The target was an antibiotic biosynthesis monooxygenase family protein from Actinomycetes.

Target sequence: MGVDVYTVIANYRAAPGRGEDVAVALKPHIRATRDEPGCVGFTVNRSIEDPDVFALYEEYLDKAAFKSHVDSAHYQKYVIGEVRPLLRERSVSFYRTVEP

Starting nanobody, numbered sequentially along the chain: QVQLVESGGGLVQPGGSLRLSCAASGIDFSINDGGWYRQAPGKQRELVARSTDSGVLYYADSVKGRFTISRDNDKSTVYLQMNSLKPEDTAVYYCNIDNPYTTWRIGPDSWGQGTQVTVSS

Folding the sequences together gives this model.
Amino acid sequence: MGVDVYTVIANYRAAPGRGEDVAVALKPHIRATRDEPGCVGFTVNRSIEDPDVFALYEEYLDKAAFKSHVDSAHYQKYVIGEVRPLLRERSVSFYRTVEP
Amino acid sequence: QVQLVESGGGLVQPGGSLRLSCAASGIDFSINDGGWYRQAPGKQRELVARSTDSGVLYYADSVKGRFTISRDNDKSTVYLQMNSLKPEDTAVYYCNIDNPYTTWRIGPDSWGQGTQVTVSS
Repeated sequence: MGVDVYTVIANYRAAPGRGEDVAVALKPHIRATRDEPGCVGFTVNRSIEDPDVFALYEEYLDKAAFKSHVDSAHYQKYVIGEVRPLLRERSVSFYRTVEP
Repeated sequence: QVQLVESGGGLVQPGGSLRLSCAASGIDFSINDGGWYRQAPGKQRELVARSTDSGVLYYADSVKGRFTISRDNDKSTVYLQMNSLKPEDTAVYYCNIDNPYTTWRIGPDSWGQGTQVTVSS
């Protein structure tokens, strides 16, 4: 009945004081990700307590859709090219929806 | 325990060519993405090219048509062929290997020493 989604929760910690640069770089990435045919949802959230910390909540149709996302030109350009050099850490975890 | 060794830089005239190599050890290169960044003095480090584990290629607009990235999974090596070099390509070039399914930690120095490319004017 409901649609199983491949849920990704990622956390970014920017170098001290670089959170705004990360936020700016992520804006075109958010738009492009939401336009992917395999993306169900994509939300980037900035920590209230630490402006250098972000939580990403991502939903894809399946694992292959996530692979297409990480292979995409906009992922390479914005995440790998612009965001990664600004990060101290990126974590990632994978989930299935319990109740769609 | 991952070690990256960049090589192949040097001094060339405008219009010249260089081939950079990045040998990786301590990882299963076949399941990782590989790529090259560059950084000129006083500028931000920028992504130049990437080759994903599935063979998808990415190039920065400034190098499209002049640079070619390739990989040899058997030798755990990623290459950057740089043709038609320009003075604005002068920079230290760094390779990077990562996997989107795992945590990235940038410890005290997760970037290597790099290899200098100088295009003389």

All structures and binding outcomes here were predicted by computer, not measured.

The first mutant had isoleucine in place of the binder's Tyr58, a CDR2 residue that lay against Ala73, Gln76 and Lys77 on a target helix. The change was predicted to hurt binding badly. Ile58 reached only Gln76, and the binder's Thr52 and Val56 lost touch with the target's Asp71. A short, branched side chain probably could not cover the helix as the ring had.

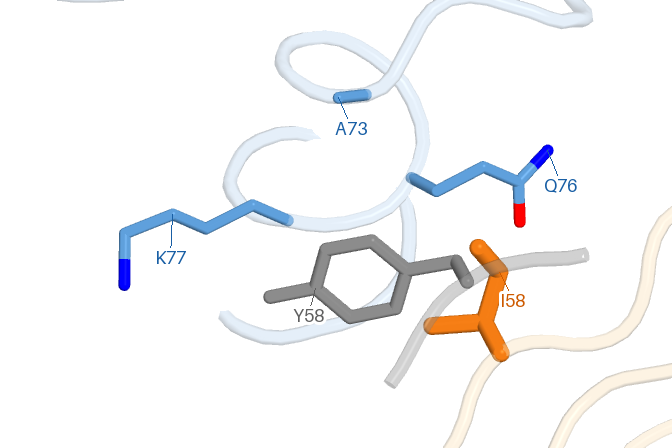
Isoleucine in place of Tyr58, with the old side chain gray, the new one orange and the target's Ala73, Gln76 and Lys77 blue. In every panel, a dashed line is a polar contact in that particular model; the text counts only contacts that most of the models share.

Next came glutamate in place of Tyr101, a CDR3 residue resting against the target's Lys63, Phe66 and Phe94. This mutation had a neutral influence on predicted binding. Glu101 gave up Phe66, kept Phe94 and formed a salt bridge with Lys63, which may have offset the lost aromatic contact.

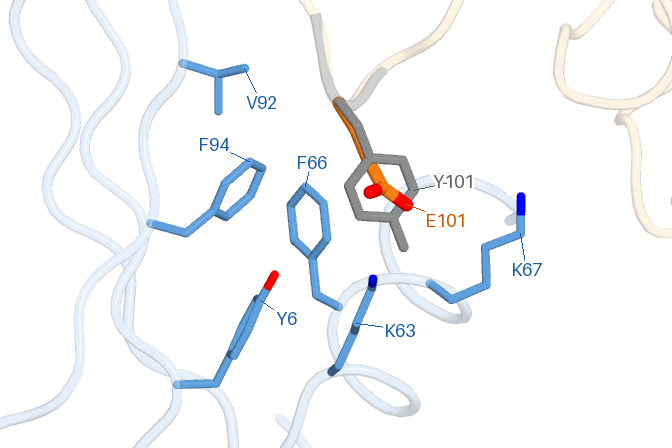
Glutamate in place of Tyr101, near the target's Lys63, Phe66 and Phe94.

Leucine was tried in place of Thr52, which touched and hydrogen-bonded to the target's Asp71 from CDR2. The mutant's affinity was estimated to be higher, and it became the parent sequence. Leu52 lost the hydrogen bond but spanned both Asp71 and Gln76. Covering more of the helical surface was apparently worth more than that polar contact.

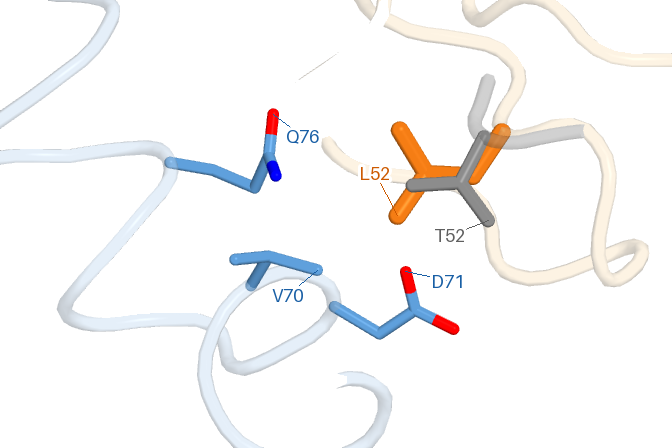
Leucine in place of Thr52, beside the target's Val70, Asp71 and Gln76.

One mutant combined tryptophan in place of Tyr58, glycine in place of Pro100 and leucine in place of Ile106. Tyr58 had touched the target's Gln76 and Lys77. In CDR3, Pro100 had met Val70 and bonded through its backbone to Arg90, while Ile106 had met Arg84 and paired backbones with Arg88. Per the model, these mutations probably lowered affinity. Trp58 added a hydrogen bond to the Ala73 backbone, but Gly100 made no lasting contact, and Leu106 lay along target residues 87 to 90 without the backbone pairing. A looser CDR3 was a plausible cause, though no mutation could be singled out.

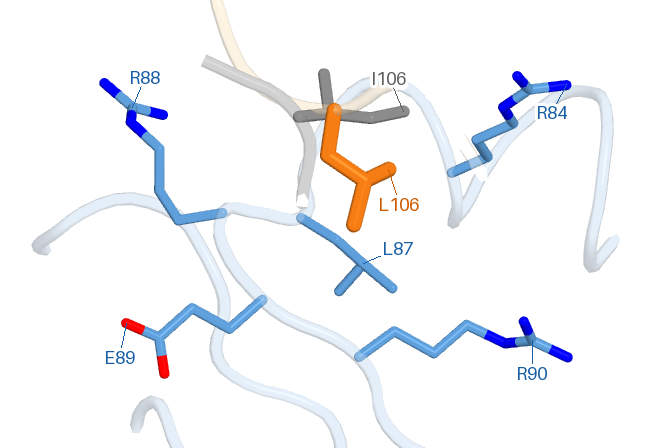
Leucine in place of Ile106, with the target's Arg84 and Leu87 through Arg90.

Glutamine was put in place of CDR3's Trp104, which lay against the target's Arg84, Leu87 and Arg90 and paired backbones with Arg90. The change was neutral for predicted binding. Gln104 kept only the backbone hydrogen bond, while the binder's Ile106 gained contact with Leu87 and Arg88. The large ring seemed dispensable.

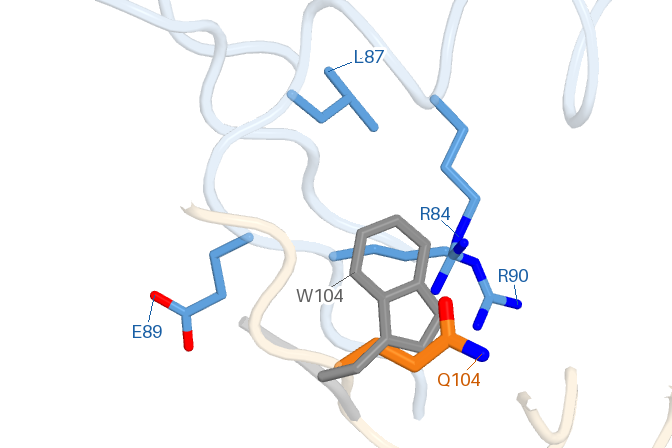
Glutamine in place of Trp104, near the target's Arg84, Leu87 and Arg90.

Arginine went in place of Leu52, which spanned the target's Asp71 and Gln76. In the model, this disfavored binding. Arg52 reached Val70 and formed a salt bridge with Asp71, but it left Gln76, and the bridge from the binder's Asp53 to the target's Lys67 disappeared. The new charge pair may simply have come at the expense of existing contacts.

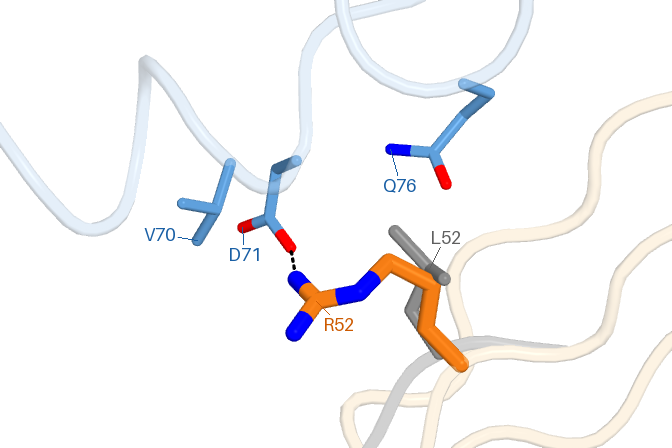
Arginine in place of Leu52, with the target's Val70, Asp71 and Gln76.

Another mutant carried phenylalanine in place of Leu52, arginine in place of Tyr101 and arginine in place of Thr103. Leu52 had touched the target's Asp71 and Gln76, and Tyr101 its Lys63, Phe66 and Phe94. Thr103 had met Ser91 and hydrogen-bonded to the Val92 backbone. Affinity was estimated to be far below that of the parent sequence. The model could not place the binder reliably, so contacts offered no explanation. Repulsion between the added arginines and nearby target lysines and arginines was one possibility.

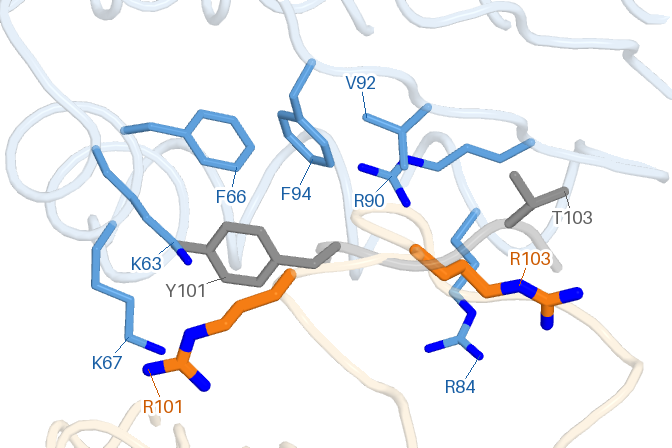
Arginines in place of Tyr101 and Thr103, laid onto the parent's pose near the target's Lys63, Lys67, Arg84 and Arg90.

Phenylalanine was then tried in place of Tyr101, still set against the target's Lys63, Phe66 and Phe94. Per the model, this probably boosted affinity, and the mutant became the parent sequence. Phe101 kept those neighbors and added Lys67. Without the hydroxyl, the ring presumably settled more easily among the aromatic rings and the nonpolar stems of the lysines.

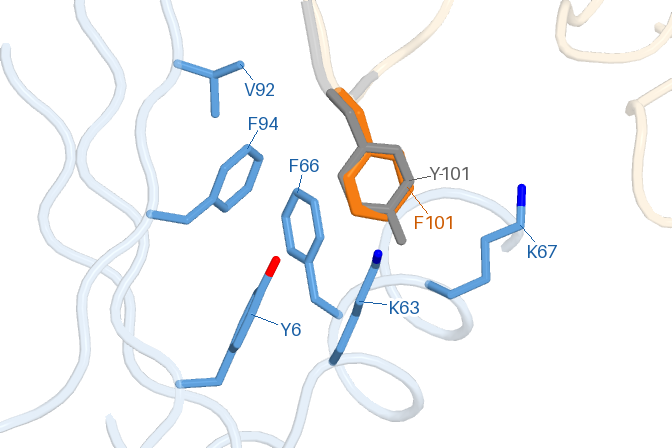
Phenylalanine in place of Tyr101, among the target's Lys63, Phe66, Lys67 and Phe94.

The next mutant had glutamate in place of Thr102, serine in place of Thr103 and glutamate in place of Trp104. Thr102 had bonded through its backbone to the target's Arg90, and Thr103 had touched Ser91. Trp104 had lain against Val79, Ile80, Arg84 and Arg90, pairing backbones with the last. The combined change was predicted to help binding, and all three mutations entered the parent sequence. The backbone bonds survived, Ser103 stayed on Ser91 and hydrogen-bonded to the Val92 backbone, and Glu104 formed a salt bridge with Arg84. Negative charge plausibly suited this arginine-rich surface, although this mutant alone could not apportion the credit.

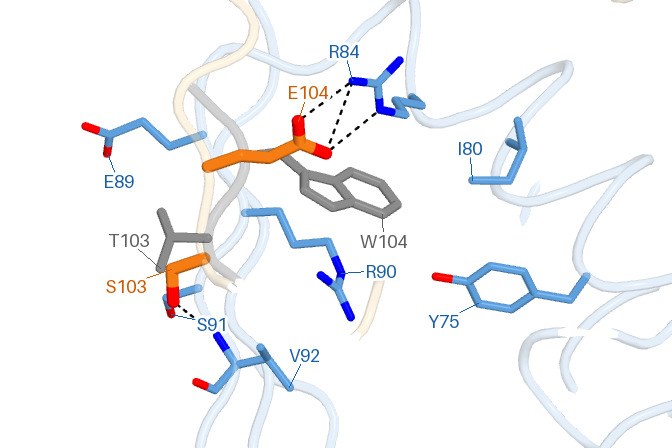
Glutamate in place of Trp104 and serine in place of Thr103, near the target's Arg84, Arg90, Ser91 and Val92.

Glutamate in place of Asp53 was combined with glutamine in place of Phe101 and histidine in place of Arg105. Asp53 had formed a salt bridge with the target's Lys67 while sitting near the like-charged Asp71. Phe101 had occupied the patch around Phe66 and Phe94, and Arg105 had only grazed Arg88 and Glu89. These mutations strongly disfavored predicted binding. Glu53 kept the bridge and His105 touched Ser91, but Gln101 held only the lysines, and binder residues 100 and 102 lost their backbone bonds to Arg90. Losing the ring may have unsettled CDR3, though that mutation was not isolated.

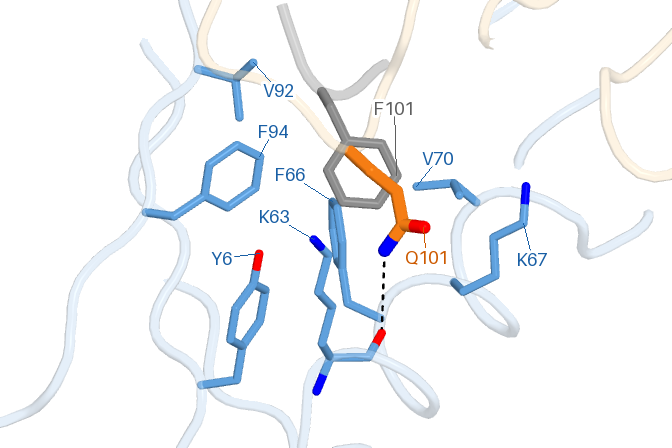
Glutamine in place of Phe101, with the target's Lys63, Phe66, Lys67 and Phe94.

Arginine was placed at CDR3 position 102 in place of glutamate, which reached the target's Arg90 only through its backbone. The mutant's affinity was estimated to be close to that of the parent sequence. Arg102 kept the same bond. Tolerance of a charge reversal suggested that this side chain mattered little.

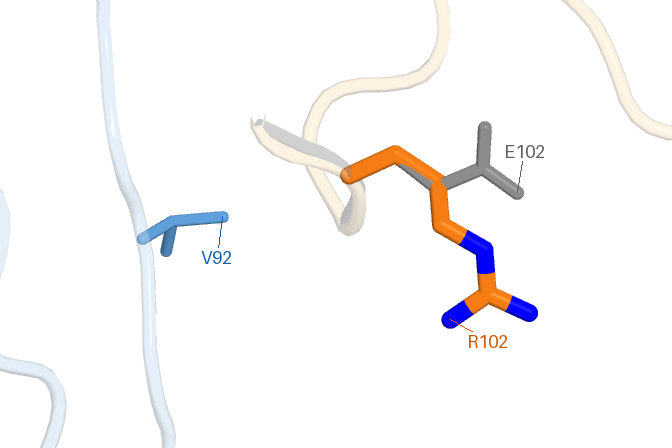
Arginine in place of Glu102, near the target's Val92.

Glycine went in place of Glu104, which formed a salt bridge with the target's Arg84 and paired backbones with Arg90. Per the model, this probably lowered affinity. The backbone bond remained but the bridge was gone, and glycine may also have made the loop more flexible.

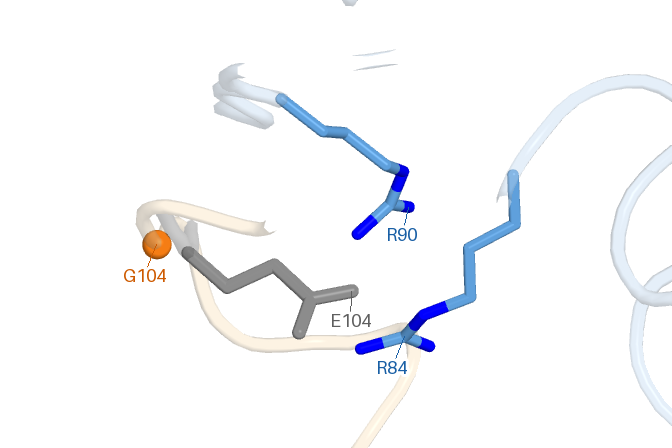
Glycine in place of Glu104, beside the target's Arg84 and Arg90.

Proline was tried in place of Leu52, the CDR2 residue across the target's Asp71 and Gln76. The change was predicted to hurt binding. Pro52 only brushed Asp71, and the binder's Ser54 lost its hydrogen bond to that residue. Proline was probably too short to cover the site and may have distorted the loop.

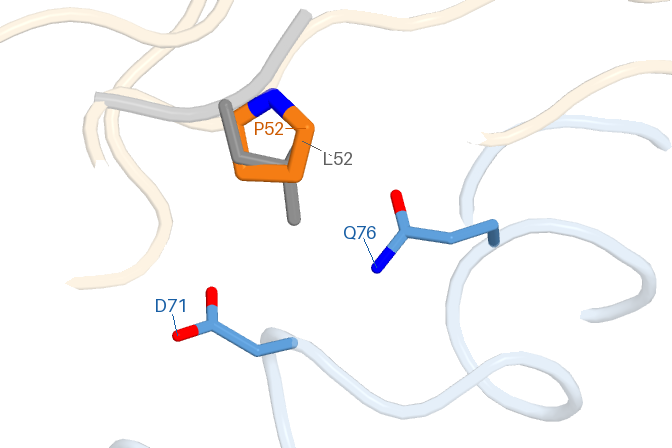
Proline in place of Leu52, with the target's Asp71 and Gln76.

Tryptophan was restored in place of Glu104, the salt-bridge partner of the target's Arg84. In the model, this disfavored binding. Trp104 kept the backbone pairing and touched Arg84, Leu87, Glu89 and Arg90, while the binder's Ile106 lost Leu87 and its Pro108 lost Arg88. This reversal isolated a benefit of glutamate, suggesting that charge pairing served better here than bulk.

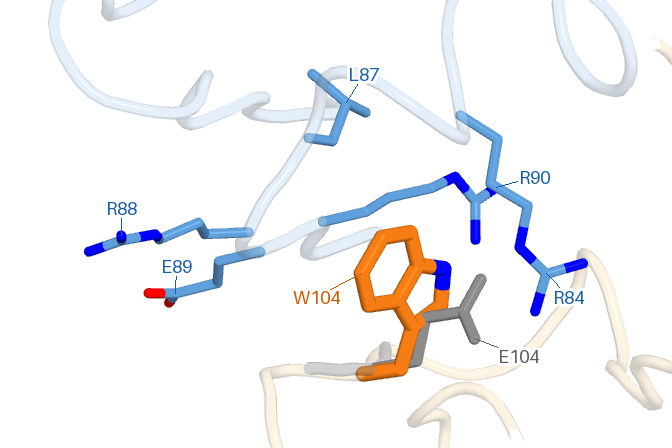
Tryptophan in place of Glu104, with the target's Arg84 and Leu87 through Arg90.

A further mutant had threonine in place of Arg50, proline in place of Phe101 and threonine in place of Gly107. From CDR2, Arg50 had hydrogen-bonded to the target's Gln76 and touched Ile80. Phe101 had rested among Lys63, Phe66, Lys67 and Phe94, and Gly107 had only skimmed Arg88. Affinity was estimated to be far lower than that of the parent sequence. No dependable binding arrangement emerged, so the cause stayed open, although both Arg50 and Phe101 had been plausible anchors.

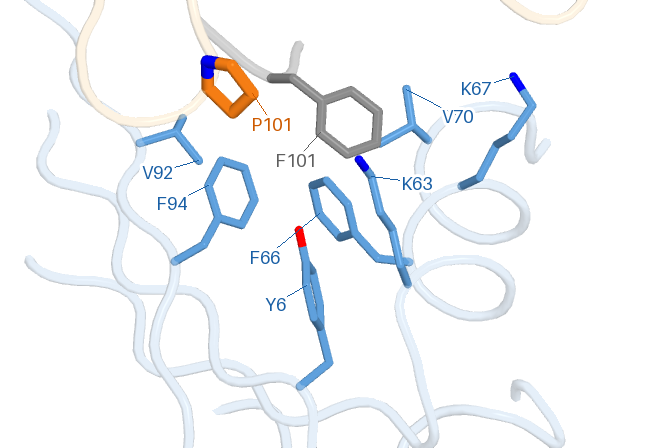
Proline in place of Phe101, near the target's Lys63, Phe66, Lys67 and Phe94.

Histidine went in place of Phe101, the ring nestled against the target's Lys63, Phe66, Lys67 and Phe94. Per the model, this probably lowered affinity sharply. His101 retained only Lys67, and farther along CDR3, Ile106 and Pro108 lost contact with the target's Arg84 and Arg88, respectively. The smaller, polar ring apparently offered neither phenylalanine's nonpolar fit nor the compensating salt bridge seen with glutamate.

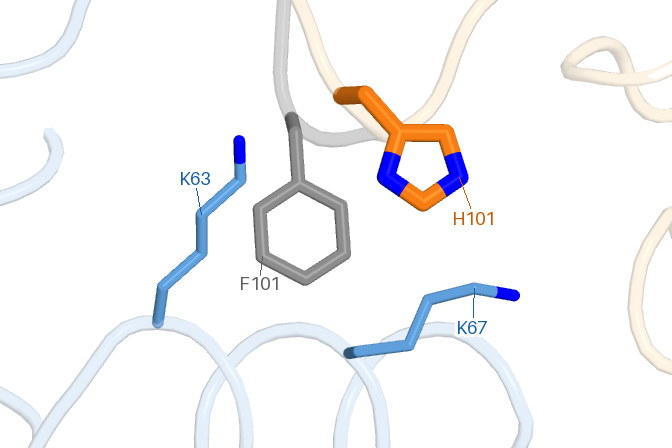
Histidine in place of Phe101, with the old binder laid onto the new pose beside the target's Lys63 and Lys67.

Threonine in place of Ser103 was combined with tryptophan in place of Glu104 and tyrosine in place of Ile106. Ser103 had engaged the target's Ser91 and Val92 backbone, Glu104 had bridged to Arg84, and Ile106 had touched Arg84 and Leu87 while pairing backbones with Arg88. The change was predicted to hurt binding. Tyr106 kept those contacts and added a hydrogen bond to Arg84, but Thr103 lacked the Val92 bond and Trp104 the salt bridge. Tryptophan alone had already been unfavorable, so tyrosine's own effect remained unclear.

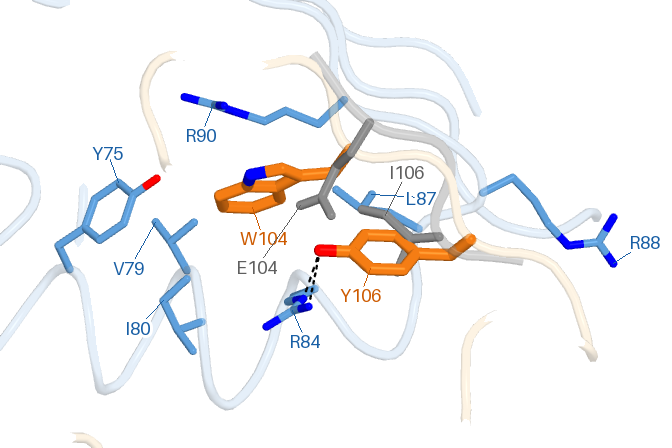
Tryptophan in place of Glu104 and tyrosine in place of Ile106, near the target's Ile80, Arg84, Leu87, Arg88 and Arg90.

Aspartate was introduced in place of Pro100, with methionine in place of Ser103 and tyrosine in place of Ile106. Pro100 had met the target's Val70 and Arg90, Ser103 its Ser91 and Val92, and Ile106 its Arg84, Leu87 and Arg88. These mutations strongly disfavored predicted binding. Asp100 bridged to Arg84 and Arg90 and hydrogen-bonded to Tyr75, but Met103 touched Val92 without a hydrogen bond and Tyr106 had no persistent contact. The binder's framework Tyr37 also let go of the target's Ile80 and Pro85. The new salt bridges seemingly could not make up for this wider disruption.

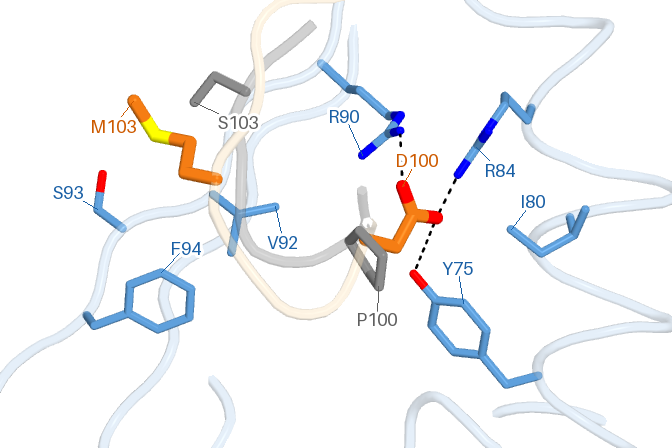
Aspartate in place of Pro100 and methionine in place of Ser103, near the target's Tyr75, Arg84, Arg90 and Val92.

The best design carried Leu52, Phe101, Glu102, Ser103 and Glu104. It was predicted to bind far better than the starting nanobody, with a confidently modelled interface.

Final sequence: QVQLVESGGGLVQPGGSLRLSCAASGIDFSINDGGWYRQAPGKQRELVARSLDSGVLYYADSVKGRFTISRDNDKSTVYLQMNSLKPEDTAVYYCNIDNPFESERIGPDSWGQGTQVTVSS

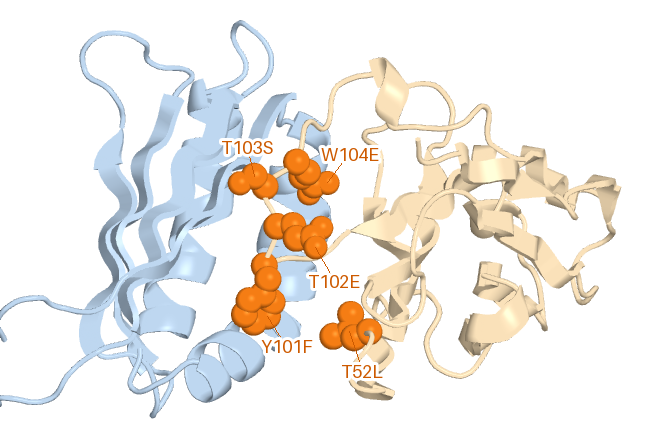
The final complex, with the target pale blue, the binder pale orange and side chains that differ from the start as orange spheres.

Against this target, the predictions favored a binder that covered the helical face while running CDR3 along the strand from Arg88 to Val92. On the helical side, they favored leucine at binder position 52, across the target's Asp71 and Gln76, and tyrosine at 58, against Gln76 and Lys77. The binder's Tyr37, Leu47 and Arg50 gathered around the target's Ile80, though none was tested alone.

In CDR3, the predictions favored phenylalanine at 101 for the target's Phe66 and Phe94 patch, and glutamate at 104 for its Arg84. Pro100, Ser103 and Ile106 supplied hydrogen bonds along the strand, but were only changed in combinations. Position 102 accepted either charge.

The predictions argued against arginine or proline at 52, isoleucine at 58, histidine at 101, and glycine or tryptophan at 104. They also cautioned against gaining a salt bridge at the cost of surface fit or the hydrogen bonds along the strand.